Minibinder design against antibiotic biosynthesis monooxygenase

Target, antibiotic biosynthesis monooxygenase (possibly one domain of it): MSQYIAMNRFLVIPENEEAFQKRWLDREVLLKTVPGFVSFQFLKGPEKEGARLYASHTVWDSYDAFVAWTQSEQFRQAHAGAGQGRALTAGPPVFEGFSVLQNVTV

Starting minibinder: SRERIREALREMLEELKRRAEEEGLSDLEVYDIVLDLAKKIGDEEILYEFGSVYAEVLGVDPDAVQEQMFIVVDIAQRQ

Modelled complex:
């Protein structure tokens, strides 16, 4: 099976960026205990049309491993962090999944 | 209207929370029910409001909830 990359994209207006970064970076990362997890990166992108793009980039051994994770207790537990008020994003997140066709590393 | 939709969603989710407490359901069991309901929401803007109101009612991370709901719904739509 090919590796699978899960990307979630967020748009954040400048006034919310500091809080958004802190909320994400302060999360407890439980992914290391999940079968098939390969790597995680939280990405700061360009600003466009008054909002900055952020993305989570998660690599899985397979699509099946990713789906199993979404059904796991680790997945559900990740939402339980204390939070108040509305989301800091400027609208719905955009999820995109990719099957890896080529992987070149050092 | 969006405000009417949010009010209706809040009433439903607060009732779900009350019923869950009466039945002794854990927060994770409640979230499973909520995720199943999210899969039935076809309108992306309503889904976004649903996740927002859930996070407010349950006092949880709204950004995490939104990320997870949109993932789960996407998987359900592809199956």
């Amino acid at each position: 099976m090919s590796q699978y990359i899960a990307m979630n994209r967020f748009l954040v207006i400048p006034e919310n960026e500091e809080a958004f970064q802190k909320r994400w970076l302060d999360r407890e990362v439980l992914l290391k205990t999940v079968p098939g997890f390969v790597s995680f990166q939280f990405l700061k992108g360009p600003e466009k049309e008054g909002a900055r793009l952020y993305a989570s980039h998660t690599v899985w051994d397979s699509y099946d491993a990713f789906v199993a994770w979404t059904q796991s207790e680790q997945f559900r537990q990740a939402h339980a962090g204390a939070g108040q008020g509305r989301a800091l994003t400027a609208g719905p997140p955009v999820f995109e999944g990719f099957s890896v066709l080529q992987n070149v590393t050092v | 209207s969006r405000e009417r939709i949010r009010e209706a969603l809040r009433e439903m989710l607060e009732e779900l929370k009350r019923r869950a407490e009466e039945e002794g359901l854990s927060d994770l069991e409640v979230y499973d029910i909520v995720l199943d309901l999210a899969k039935k929401i076809g309108d992306e803007e309503i889904l976004y409001e649903f996740g927002s109101v859930y996070a407010e009612v349950l006092g949880v991370d709204p950004d995490a909830v939104q990320e997870q709901m949109f993932i789960v719904v996407d998987i359900a739509q592809r199956q």

All structures and effects on binding described here come from computational prediction, not laboratory measurement.

When D63T and E67R are modeled together, the complex is about as stable as with the starting design. Both sit in the binder's fourth helix. Thr63 touches target Phe10 but gives up the aspartate's salt bridge to target Arg23. Arg67 still lies against target Asn8, Phe10 and Trp24, and trades a salt bridge with target Arg27 for one with target Glu28. Binder Asp61 now pairs with target Arg23, which may compensate. Neither mutation is kept.

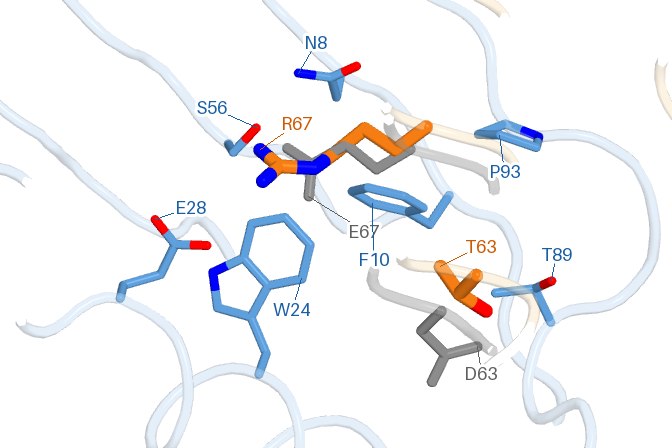
D63T and E67R near target Phe10, Trp24 and Glu28, with old side chains gray, new ones orange and target residues blue. Dashes in these pictures mark polar contacts in a single prediction; a bond that most other predictions lack is treated as absent in the text.

The takeaway for L28I is that predicted binding holds steady. In the binder's second helix, Leu28 rests against target Glu73 and Arg76, while isoleucine reaches only Arg76. The contact with Glu73 seems dispensable, and leucine stays.

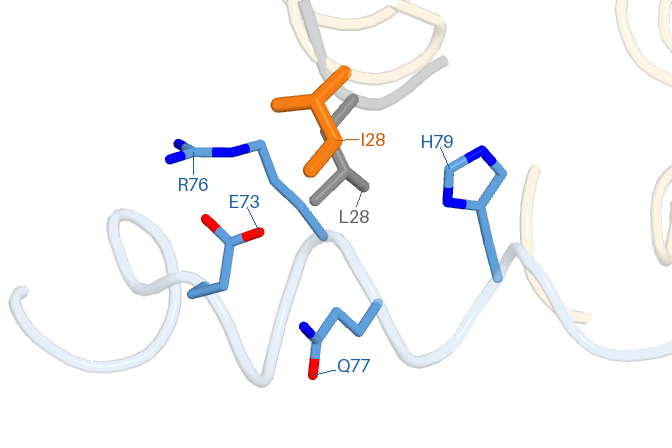
L28I beside target Glu73 and Arg76.

For Y31V with V60K, predicted affinity is level with the best design so far. In the second helix, Val31 keeps the tyrosine's contact with target Arg76 but loses His79. In a binder loop, Val60 sits against target His79 and Ala80, whereas lysine only grazes that target loop. Binder Gln68 gains a hydrogen bond to target His79, perhaps offsetting the losses. The pair is dropped.

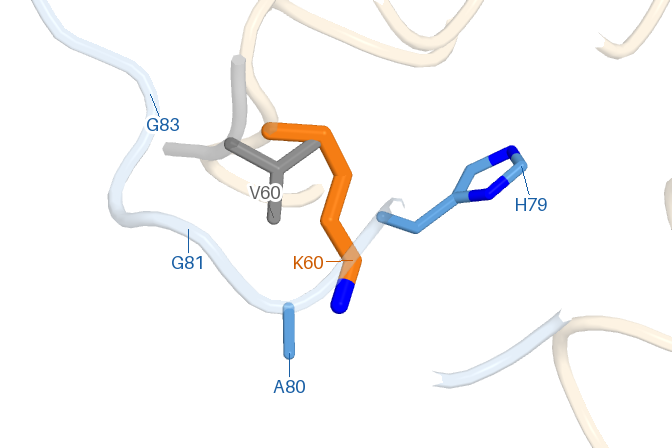
V60K near target His79, Ala80 and Gly81.

When P62T is introduced, the modeled complex is about as tight as before. At the start of the binder's fourth helix, proline nestles among target Arg23, Gly83, Arg86 and Ala87. Threonine retains Ala87 and, having both a backbone NH and a hydroxyl, can hydrogen bond to the backbone of target Gly85. The exchange appears even, and proline stays.

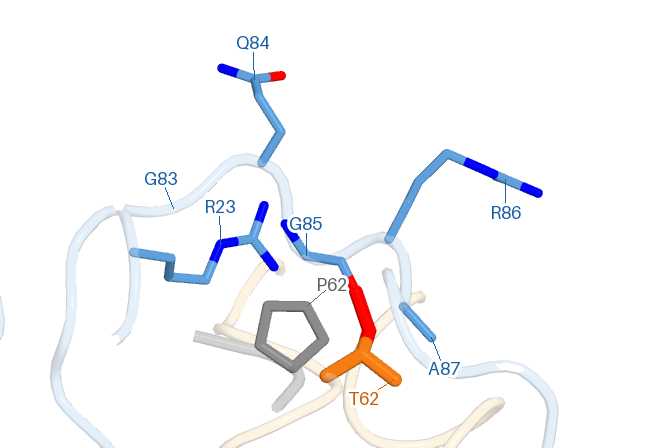
P62T near target Gly85, Arg86 and Ala87.

Modeling I75D leaves the complex strongly destabilized. Ile75, late in the binder's fourth helix, lies against target Phe66 and Thr70. Aspartate loses both and forms a hydrogen bond to target Tyr63. That bond probably cannot repay the lost nonpolar contact and the cost of drawing a charge out of water beside an aromatic ring. Isoleucine is retained.

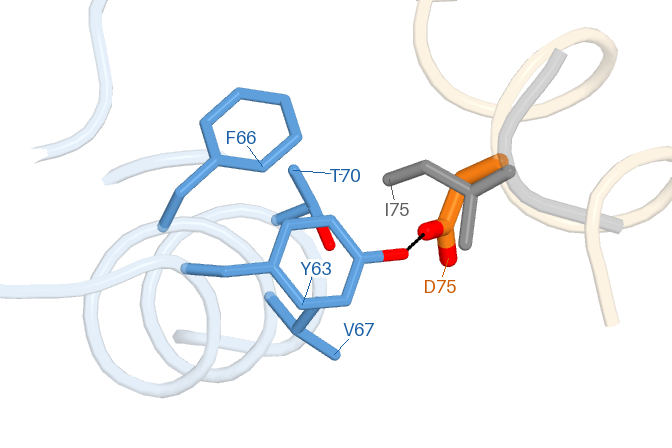
I75D beside target Tyr63, Phe66 and Thr70.

For L28K with Y31F, the takeaway is essentially unchanged predicted binding. Lys28 touches target Glu73 and Arg76 as leucine does, forming no salt bridge. Phe31 reproduces the tyrosine's contacts with target Arg76 and His79, suggesting that the hydroxyl adds little. Neither mutation is carried forward.

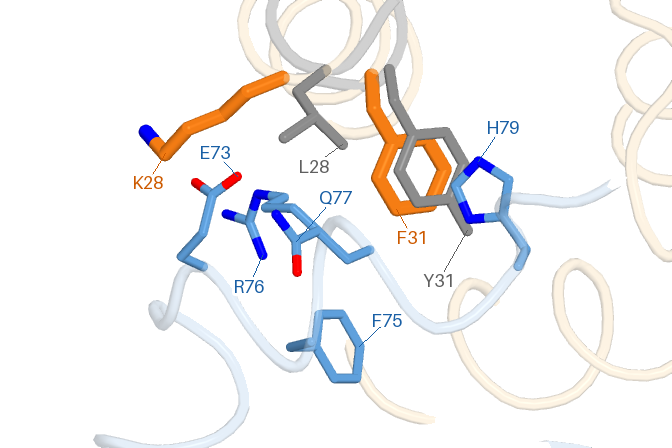
L28K and Y31F near target Glu73, Arg76 and His79.

With D63W and A64D, predicted affinity falls far below the best design so far. Trp63 spreads across target Phe10, Phe20, Arg23, Trp24 and Arg27, but loses the aspartate's salt bridge to Arg23 and hydrogen bond to the target Leu88 backbone. Asp64 keeps the alanine's contact with target His79 and pairs with target Arg27. Meanwhile, binder Tyr54 and Val60 lose hold of that histidine. The bulky ring or the relocated charge may unsettle the interface, but their effects cannot be separated. Both are discarded.

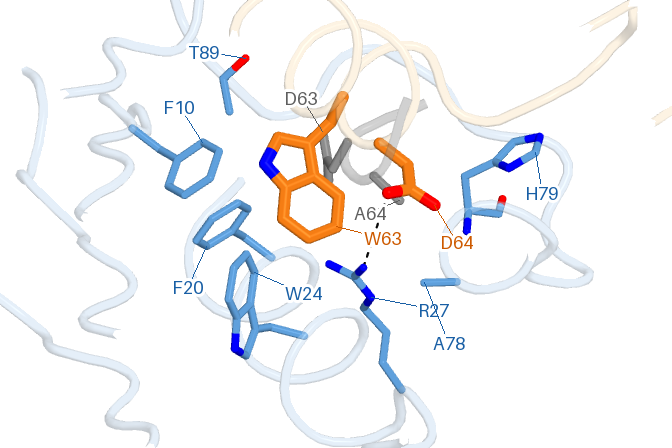
D63W and A64D among target Phe10, Trp24, Arg27 and His79.

Introducing Y48F makes no real difference to the modeled complex. In the binder's third helix, the ring still covers target Gly91 and Pro92, while the hydrogen bond to the target Thr89 backbone disappears with the hydroxyl. That bond appears unnecessary, but removing it brings no gain, so tyrosine stays.

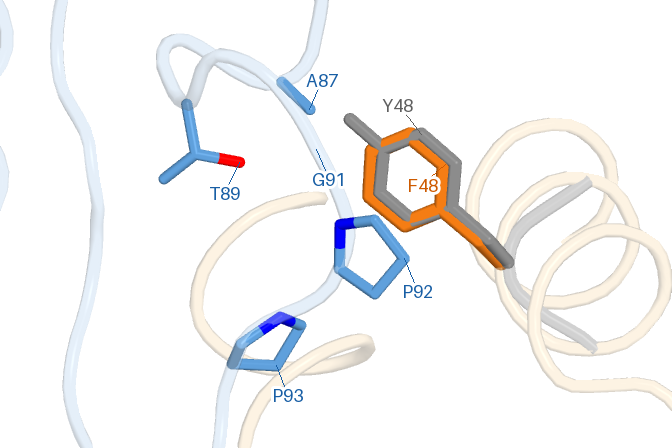
Y48F beside target Thr89, Gly91 and Pro92.

When E45Y and F70E are modeled, the complex is destabilized. Glu45, in the binder's third helix, only brushes target Pro92, and tyrosine finds no lasting partner. In the fourth helix, Phe70 lies against target Pro92 and Pro93, while glutamate merely skims Pro93 and Phe95. Aromatic rings stack well on proline, so losing Phe70 is the likelier cause, though it is not tested alone. Neither mutation is kept.

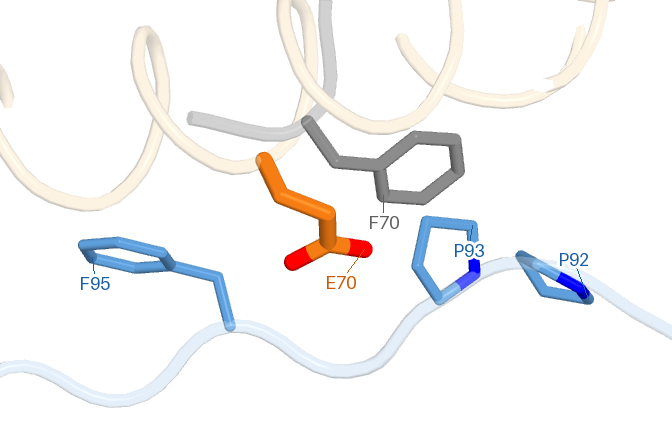
F70E near target Pro92, Pro93 and Phe95.

The takeaway for D61S is that predicted binding hardly moves. In the binder loop before the fourth helix, Asp61 touches target Arg23, forms a salt bridge with Arg27 and makes backbone hydrogen bonds to target His79 and Gly81. Serine leaves only fleeting contacts. The contacts do not explain why this costs so little. Aspartate stays.

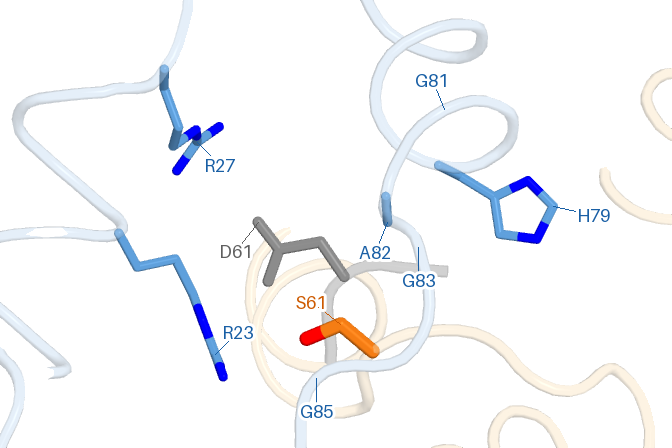
D61S near target Arg23, Arg27 and Gly81.

For V60L, predicted affinity improves on the best design so far. Valine touches target His79 and Ala80, whereas leucine touches only His79. Nearby, binder Asp61 gains a salt bridge to target Arg23 and binder Gln68 meets target His79, although other contacts with that histidine fade. The longer side chain may reseat the loop, but the contacts give no clear reason for the gain. V60L is carried forward.

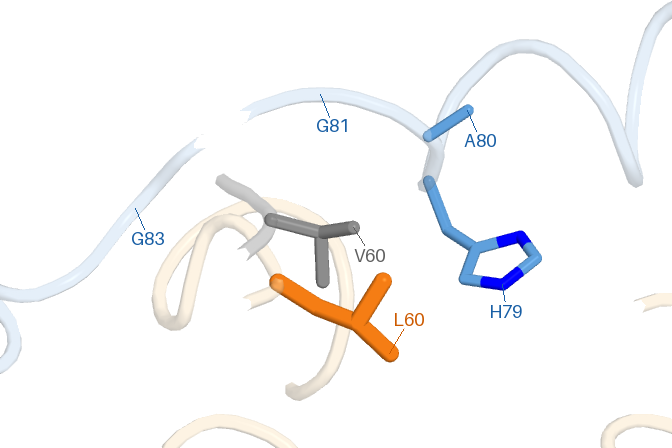
V60L beside target His79 and Ala80.

When A64F and E67M are introduced on top of V60L, the modeled complex is tighter. Where Ala64 touches target His79, phenylalanine reaches target Arg27, Ala78 and Ala82. Met67 gives up the glutamate's salt bridge to target Arg27, keeps target Phe10 and Trp24, and adds Asn8. A flexible, nonpolar side chain plausibly suits that aromatic patch, while the new ring covers more surface. Neither mutation can be credited alone, and both join the best design so far.

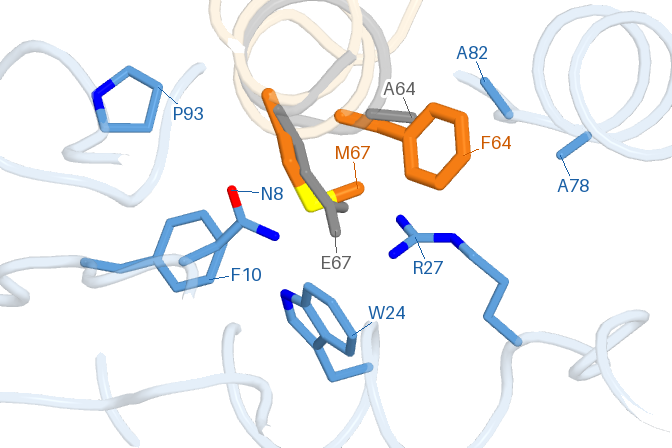
A64F and E67M among target Phe10, Trp24, Arg27 and Ala78.

Modeling Y31Q with F64L destabilizes the complex. Gln31 hydrogen bonds to target Arg76 but loses the tyrosine's contact with His79. Leu64 touches target His79 in place of the phenylalanine's partners, Arg27, Ala78 and Ala82. Binder Tyr54 also loses its hold on target His79. The decline fits a useful role for Phe64, although glutamine may share the blame. Both mutations are dropped.

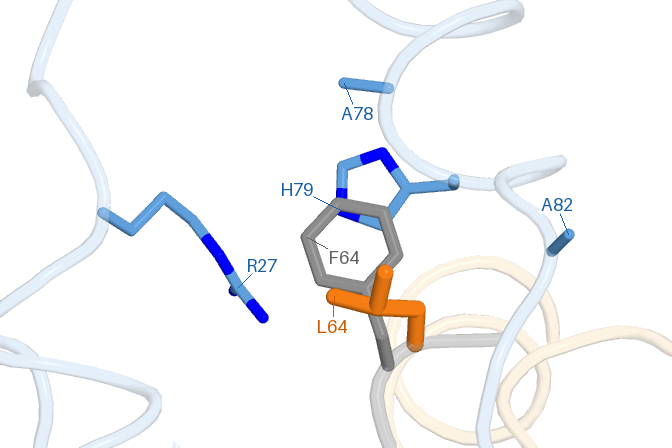
F64L near target Arg27, Ala78, His79 and Ala82.

For Y31A, the takeaway is better predicted binding. Alanine loses the tyrosine's contact with target Arg76 but still meets His79. Its neighbors in the second helix gain contacts: binder Leu28 with target Gln77, binder Asp32 with target Arg76, and binder Leu35 with target Phe75. Removing the ring may let this helix settle closer. Valine here brings no gain, but it is tried with V60K and on the starting design, so small size alone may not be enough. Y31A is carried forward.

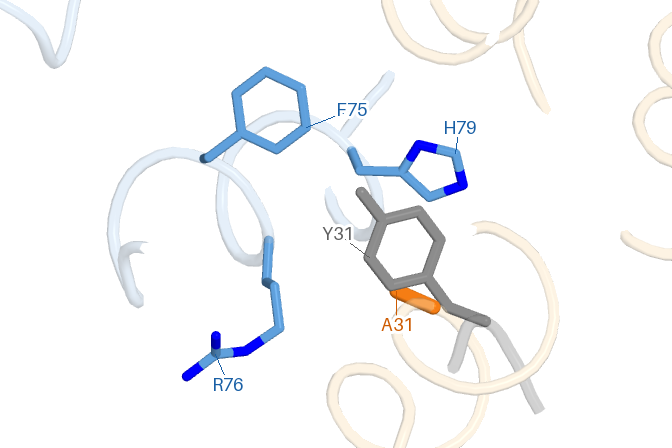
Y31A beside target Phe75, Arg76 and His79.

With I75T, predicted affinity stays close to the best design so far. Binder Ile75 now touches target Phe66, Val67 and Thr70, and threonine keeps Phe66 and Val67. Unlike aspartate, threonine is uncharged and shares isoleucine's branched shape, which probably explains why it is tolerated. Isoleucine stays.

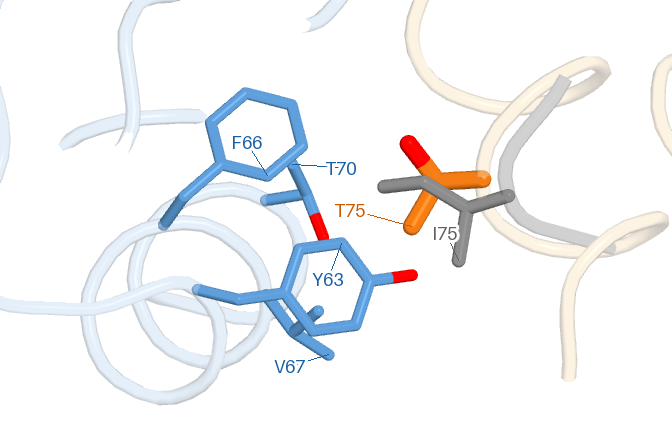
I75T beside target Phe66, Val67 and Thr70.

When D32Q is introduced, the modeled complex is much the same. Binder Asp32 forms a salt bridge with target Arg76, and glutamine stays against the arginine without the charge pairing. The bridge seems to add little, perhaps because water competes for both charges. Aspartate is retained.

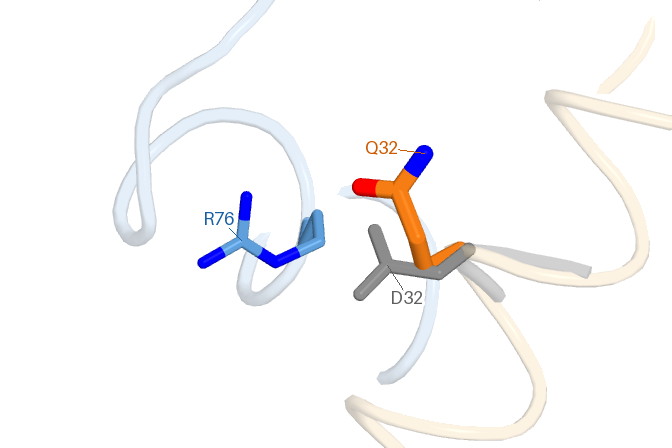
D32Q beside target Arg76.

When Y54S is modeled, the complex is destabilized. From the binder's third helix, Tyr54 rests against target His79 and hydrogen bonds to it. Serine also has a hydroxyl but appears too short to reach the target. Binder Ala31 and Leu35 lose the histidine too, suggesting that the tyrosine helps hold it in place. Tyrosine stays.

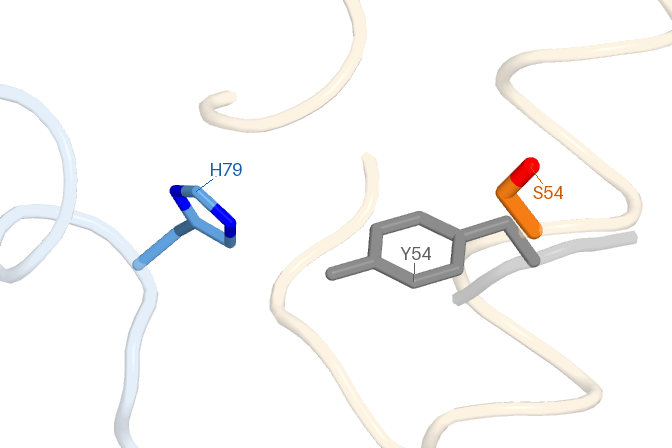
Y54S near target His79.

The best design overall carries Y31A, V60L, A64F and E67M. Its interface is confidently modeled, and it is predicted to bind far better than the starting design.

Final minibinder: SRERIREALREMLEELKRRAEEEGLSDLEVADIVLDLAKKIGDEEILYEFGSVYAEVLGLDPDFVQMQMFIVVDIAQRQ

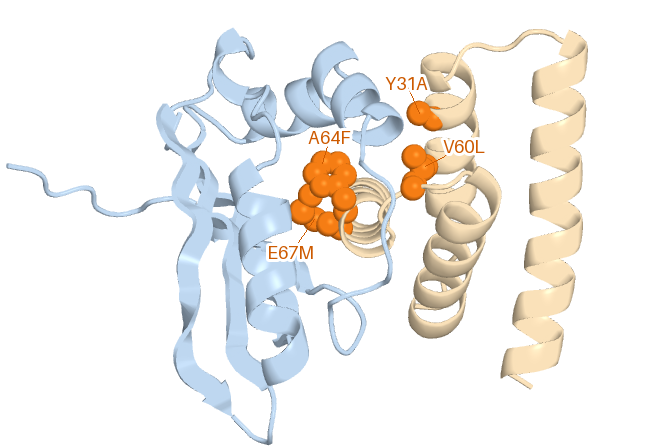
The final complex, with the target pale blue, the binder pale orange and side chains that differ from the start as orange spheres.

Against this target, the predictions favor a largely nonpolar face on the binder's fourth helix. Binder Phe64 against target Arg27, Ala78 and Ala82, and binder Met67 against target Phe10 and Trp24, are favored as a pair. Position 75 suits an uncharged, branched side chain beside target Phe66, and position 70 appears to want a ring on target Pro92 and Pro93. Binder Ile71 also meets target Phe66 and Phe95, though its importance is untested.

Around target His79, the predictions favor tyrosine at binder position 54, alanine at 31 and leucine at 60, although Leu60 makes no steady target contact in the final model. Binder positions 28, 32, 48, 61 and 62 accept the substitutions tried, and individual salt bridges often seem expendable.

The clearest things to avoid are aspartate at binder position 75 and shortening Tyr54 to serine. The pairs D63W with A64D, E45Y with F70E, and Y31Q with F64L also weaken predicted binding. In these models, a new hydrogen bond or salt bridge is a poor substitute for a well-fitted nonpolar contact.